# Designing a nanobody against a Rieske domain-containing protein

The target was a Rieske domain-containing protein from Mucilaginibacter: MIASAGVAIGSLASCSTLPVYQTAISNQTVTVPASLFEKSNLQIIQPKNLYYNIALKKENDGSYTALLLRCTHADNQLITTGNGYKCTLHGSAFNQEGQVTIGPAEKPLHKYPTEINNGQIIIHLS

Starting nanobody, numbered sequentially along the chain: QVQLQESGGGLVQAGGSLRLSCAASGRTFSLYNMGWFRQAPGKEREFVATIDGFSGRTYYTDSVKGRFTISRDNAKNTVYLQMNSLKPDDTAVYYCAAALPIPLRDFAEQKNLYWGQGTQVTVSS

Predicted structure:
């Protein structure tokens, strides 16, 4: 059981970063405070025991979309761009919804189910 | 948590075949990378084969390439190891293993695997 008191503070020394939240997996879920989305609609979640980051996006209807940042062609970690996500190995690109925009990838990013409970966003990894 | 149960082990003559099965419990089986390891008496556990949960790509240790085939049936939450052309050196306890998503080739060295209980395969000469 890991105490979820860790709020990732985006490095103030960085010139430009997306918000990053470091956390851990508990009972095959990742729990994120909804308060992280008070000033941003996108958080990059970095679970301690998961190789890949998760992009967590607050939608206009108040729901959340969680995308595994793993290239569907070559299983590389994706990097963020202004318009989505990109694999640097073969150049596959994905939009903000995780749909392929540039091959060789052919399948969309994996989306994890989410739910909201008591001010927490719960991402179900299994 | 994912729970894994192997079956299909037994005694077989050299040159023969066996198919191992590993039934998994838990939601979202298709997200787990699955694999097989084996441990012969007095030896360390060694990697045999893995299959990616999302893409279905496979990776094998050199000593089993061309003889063993890993496959999965996500509808049945089951991973299989088809073992052909068996040799006495294949005698071992075979373990099913699962990992949350990782690169395919990292499976062999992954420290955070979920393990089954093992099934004995004995290949007689």
């Amino acid at each position: 059981m890991i105490a979820s008191a860790g709020v990732a503070i985006g490095s103030l020394a960085s010139c430009s970063t997306l918000p990053v939240y470091q956390t851990a997996i508990s009972n095959q879920t990742v729990t994120v405070p909804a308060s992280l989305f008070e000033k941003s609609n996108l958080q990059i979640i970095q679970p301690k025991n998961l190789y890949y980051n998760i992009a967590l996006k607050k939608e206009n209807d108040g729901s959340y979309t969680a995308l595994l940042l793993r290239c569907t062609h070559a299983d590389n970690q994706l990097i963020t761009t202004g318009n989505g996500y990109k694999c640097t190995l073969h150049g596959s690109a994905f939009n903000q919804e995780g749909q392929v925009t540039i091959g060789p990838a052919e399948k969309p990013l994996h989306k994890y189910p989410t739910e909201i409970n008591n001010g927490q966003i719960i991402i179900h990894l299994s | 948590q994912v729970q894994l149960q192997e079956s299909g082990g037994g005694l077989v003559q050299a040159g023969g075949s066996l198919r191992l099965s590993c039934a998994a419990s838990g939601r979202t089986f298709s997200l787990y990378n699955m694999g097989w390891f084996r441990q012969a008496p007095g030896k360390e556990r060694e990697f045999v084969a893995t299959i990616d949960g999302f893409s279905g790509r496979t990776y094998y240790t050199d000593s089993v390439k061309g003889r063993f085939t890993i496959s999965r049936d996500n509808a049945k939450n089951t991973v299989y190891l088809q073992m052909n052309s068996l040799k006495p050196d294949d005698t071992a306890v075979y373990y099913c293993a699962a990992a949350l998503p990782i690169p395919l080739r990292d499976f062999a060295e992954q420290k955070n695997l979920y393990w089954g209980q093992g099934t004995q395969v004995t290949v007689s000469s």

All structures and binding effects here were computed predictions rather than measurements.

## 1. D52Q

The change D52Q, in the binder's CDR2, came out far behind the starting design in the prediction. The aspartate had formed a salt bridge with target R70, although it also lay near the negative target D75. Glutamine removed the charge, and the mutant could not be placed reliably on the target. The attraction to R70 had probably outweighed any repulsion from D75.

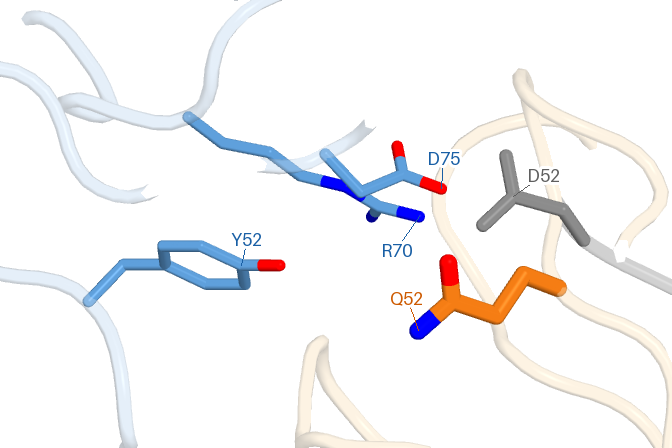
D52Q beside target Y52, R70 and D75, with the old side chain gray, the new one orange and target residues blue. Here and below, any dashes link polar atoms that lie close in one sampled model; the text counts only contacts that most of the models share.

## 2. D106S

In CDR3, D106S left predicted affinity about the same, and the starting design was retained. The aspartate had only grazed target Y51, and serine made no lasting contact. Elsewhere, binder T28 lost its hydrogen bond to the backbone of target S126, and binder R57 approached the similarly charged target R70.

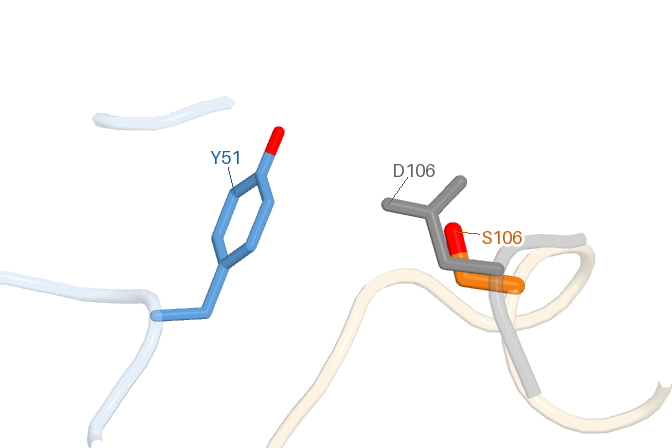
D106S shown with target Y51.

## 3. R27N

The CDR1 mutant R27N came out level with the starting design in the prediction. Arginine had merely brushed target S126, so little seemed to be lost when asparagine found no steady partner. The shifts at binder T28 and R57 seen with D106S recurred.

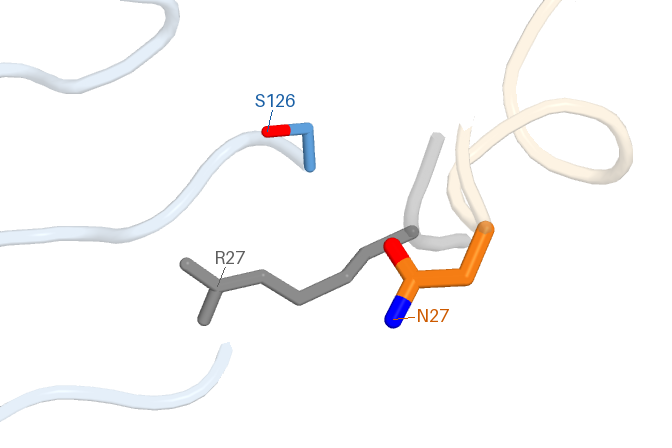
R27N shown with target S126.

## 4. D52N

Back in CDR2, D52N was predicted to destabilize the complex severely. Asparagine is close to aspartate in size but cannot form a salt bridge with target R70, and no dependable binding arrangement emerged. This suggested that the right size was not enough without the charge.

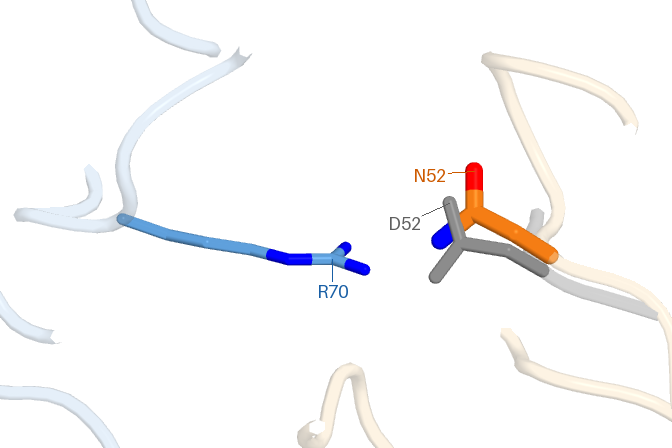
D52N laid onto the earlier design's pose, beside target R70.

## 5. D52E

Predicted affinity was also far lower with D52E, and the binder's placement was again uncertain. Glutamate kept the negative charge but carried it one carbon farther out. Taken together, the three replacements implied that pairing with target R70 from this position required both the charge and the short reach of aspartate.

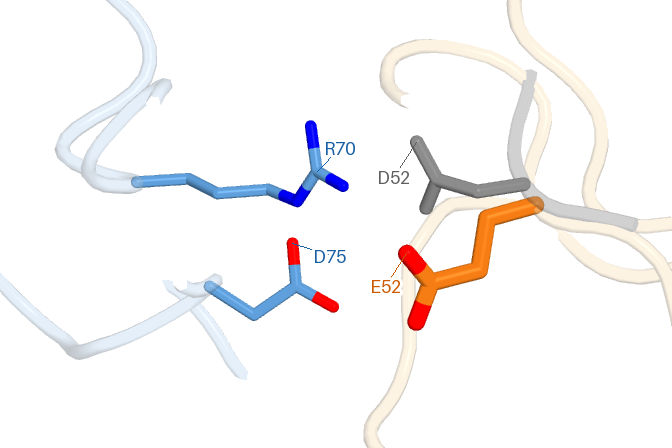
D52E with target R70 and D75.

## 6. L31M

The CDR1 change L31M made no clear difference to predicted affinity and was not kept. Leucine had rested against target H110 and Y112, while the longer methionine also reached target L125 and S126. Binder R27 settled against S126 too, but binder T28 lost its hydrogen bond and binder R57 neared target R70. Touching more of the target did not in itself make a better design.

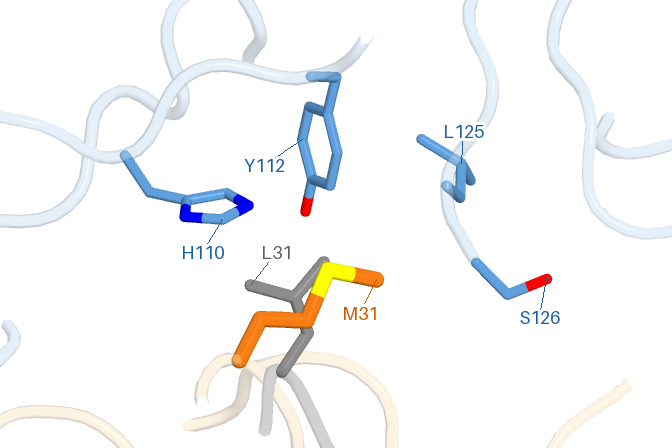
L31M among target H110, Y112, L125 and S126.

## 7. R27K

R27K was predicted neither to stabilize nor to destabilize the complex appreciably. Lysine preserved the positive charge and the glancing contact with target S126, and the same shifts appeared at binder T28 and R57. Since neutral asparagine had done about as well, the charge at binder position 27 seemed unimportant.

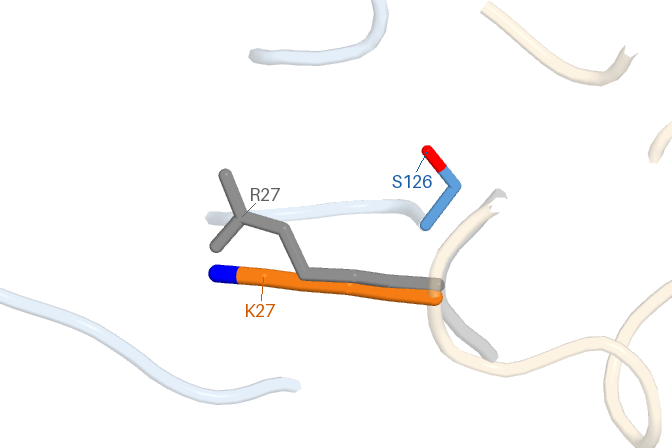
R27K beside target S126.

## 8. P103A

The CDR3 mutant P103A fell far behind the starting design in the prediction. Proline had nestled against the aromatic rings of target Y51 and Y52, whereas the alanine mutant had no well-defined position on the target. Removing the proline ring may have cost both nonpolar contact and a restraint on the loop's backbone.

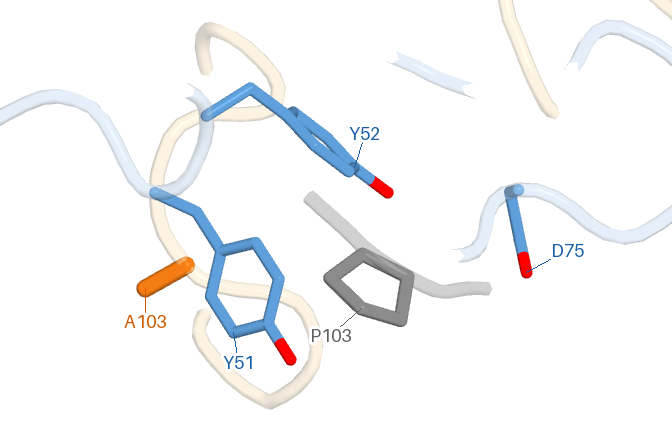
P103A laid onto the earlier design's pose, with target Y51, Y52 and D75.

## 9. L104I

With L104I, also in CDR3, predicted affinity was essentially unchanged, so the starting design remained the best design so far. Both leucine and isoleucine formed a hydrogen bond to target D75 through their backbone, which probably explained why the side chains could be exchanged.

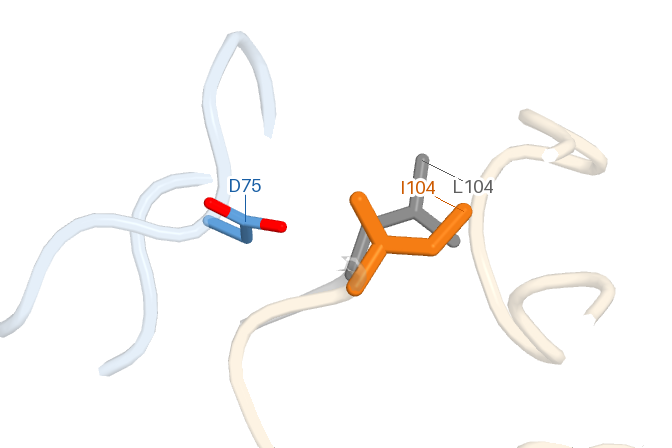
L104I beside target D75.

## 10. D106L

D106L was predicted to stabilize the complex, and this mutant became the best design so far. Where aspartate had scarcely reached target Y51, leucine packed against it. Binder T28 lost its hydrogen bond to target S126, as it had in several neutral mutants. Serine had already removed the charge without benefit, so the gain probably came from laying a larger, nonpolar side chain on the tyrosine ring.

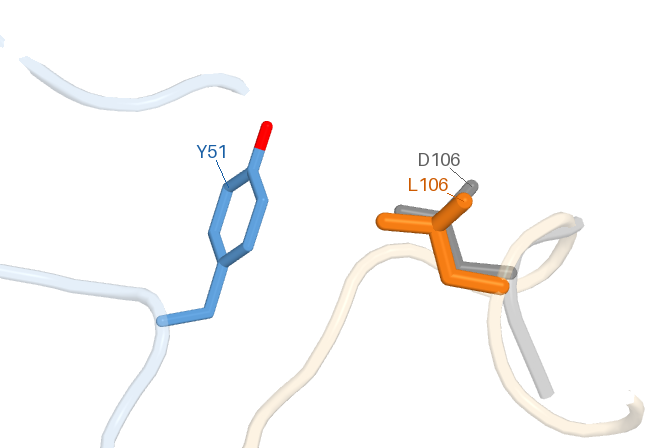
D106L beside target Y51.

## 11. P103R

Added to the D106L design, P103R gave a much lower predicted affinity. Proline's fit against target Y51 and Y52 gave way to a complex that could not be modelled with confidence. A long, flexible, charged side chain was presumably a poor substitute for the compact ring.

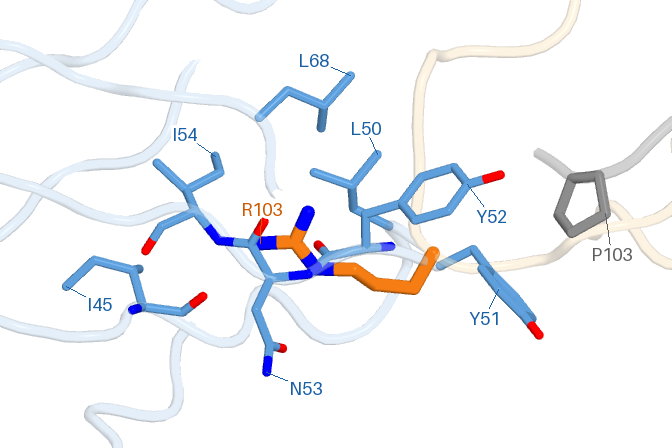
P103R laid onto the earlier design's pose, with target residues including L50, Y51, Y52 and L68.

## 12. P103Y

In the prediction, P103Y came out far behind the D106L design. Tyrosine might in principle have stacked with target Y51 and Y52, where proline had sat, but no convincing arrangement was found. Aromatic surface apparently could not replace proline's shape or rigidity.

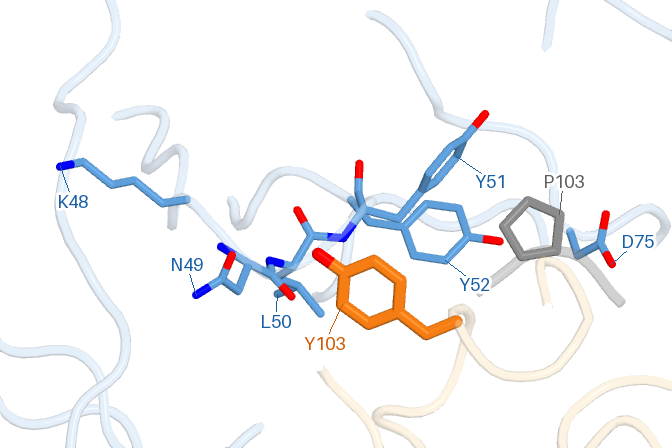
P103Y laid onto the earlier design's pose, with target residues including Y51, Y52 and D75.

## 13. L104V

Predicted affinity was higher with L104V, which joined D106L in the best design so far. Leucine's backbone had hydrogen-bonded to target D75, while valine held no consistent target contact in this model. Elsewhere, binder L31 gained contact with target S126, and binder R57 formed a hydrogen bond to the backbone of target H73. Valine's own contacts did not explain the gain. Being smaller than leucine or isoleucine, it may have let the binder settle differently.

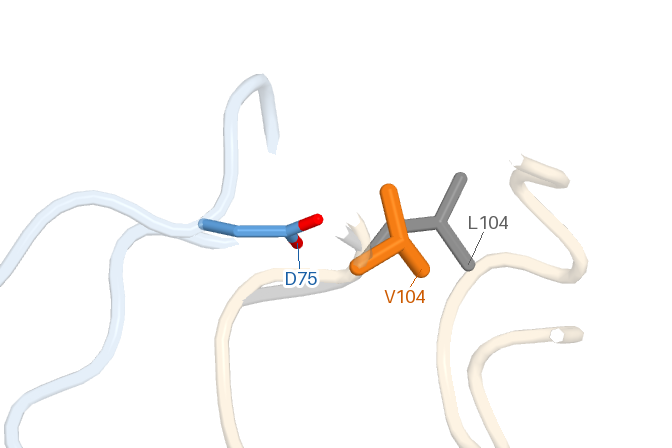
L104V shown with target D75.

## 14. S55E

The CDR2 change S55E came out ahead in the prediction and was carried forward with D106L and L104V. Serine had made only faint contact with target R70 and D75, whereas glutamate formed a salt bridge with R70. Giving that arginine another acidic partner was the likeliest source of the benefit. In addition, binder R57 came to lie against target A74 and D75, and binder P103 against D75, while binder N112 lost a hydrogen bond to target N49.

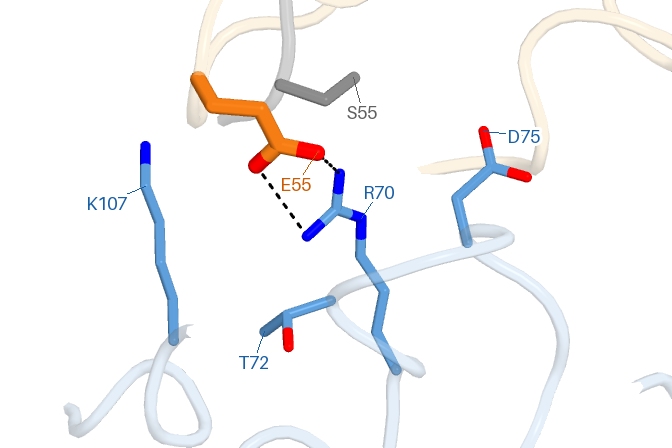
S55E among target R70, T72, D75 and K107.

## 15. N33T

N33T, in CDR1, roughly tied with the best design so far in predicted affinity and was not adopted. Neither asparagine nor threonine engaged the target steadily. A new contact between binder T28 and target Q28 brought no evident advantage.

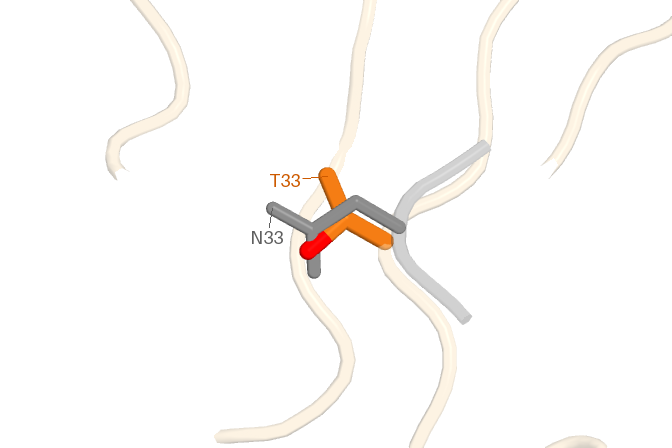
N33T, with no target residue close enough to be drawn.

## 16. P103G

P103G was predicted to destabilize the complex greatly. In the best design so far, proline lay against target Y51, Y52 and D75, and with glycine the binding geometry became uncertain. Glycine offered no side chain and much more backbone freedom. As alanine, arginine and tyrosine had fared similarly, the position appeared to need proline itself.

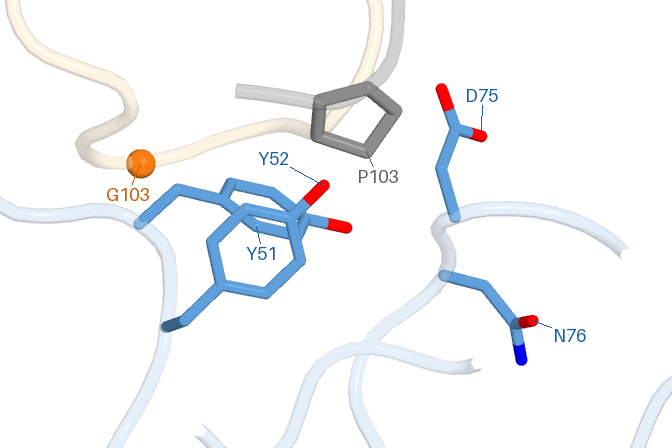
P103G laid onto the earlier design's pose, with target Y51, Y52, D75 and N76.

## What this target wanted from a binder

The best design overall combined S55E, L104V and D106L. It came out far ahead of the start in the prediction, with a confidently modelled interface.

Final sequence: QVQLQESGGGLVQAGGSLRLSCAASGRTFSLYNMGWFRQAPGKEREFVATIDGFEGRTYYTDSVKGRFTISRDNAKNTVYLQMNSLKPDDTAVYYCAAALPIPVRLFAEQKNLYWGQGTQVTVSS

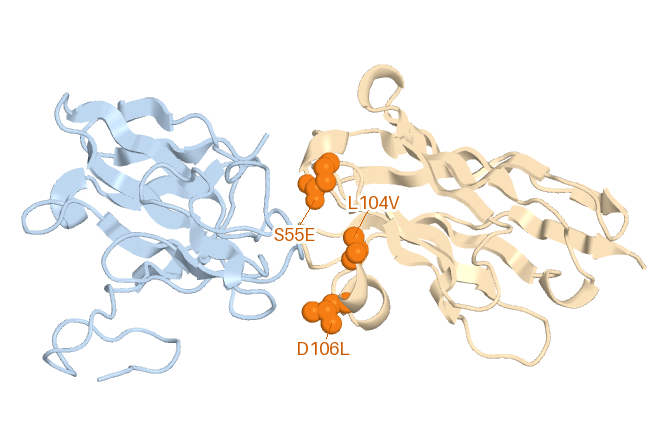
The whole final complex, with the target pale blue, the binder pale orange and the side chains changed by S55E, L104V and D106L as orange spheres.

The predictions favored complementary charges around target R70 and D75. Binder D52 and E55 formed salt bridges with R70, while binder R57 and R105 did so with D75. Beside them, the aromatic binder F54 covered target L68, R70 and H110. The roles of F54, R57 and R105 rested on modelled contacts alone, since none was changed.

They also favored a nonpolar CDR3 surface against target L50, Y51 and Y52, supplied by binder P101, I102, P103 and L106. At binder position 104, valine was preferred to leucine or isoleucine, and the final model again showed the backbone hydrogen bond to target D75. The changes tried at CDR1 positions 27, 31 and 33 made little difference.

Above all, the predictions favored keeping the short acidic side chain of binder D52 and the rigid ring of binder P103. The changes to avoid were neutralizing or lengthening the first and replacing the second, whether with a small residue or a large one.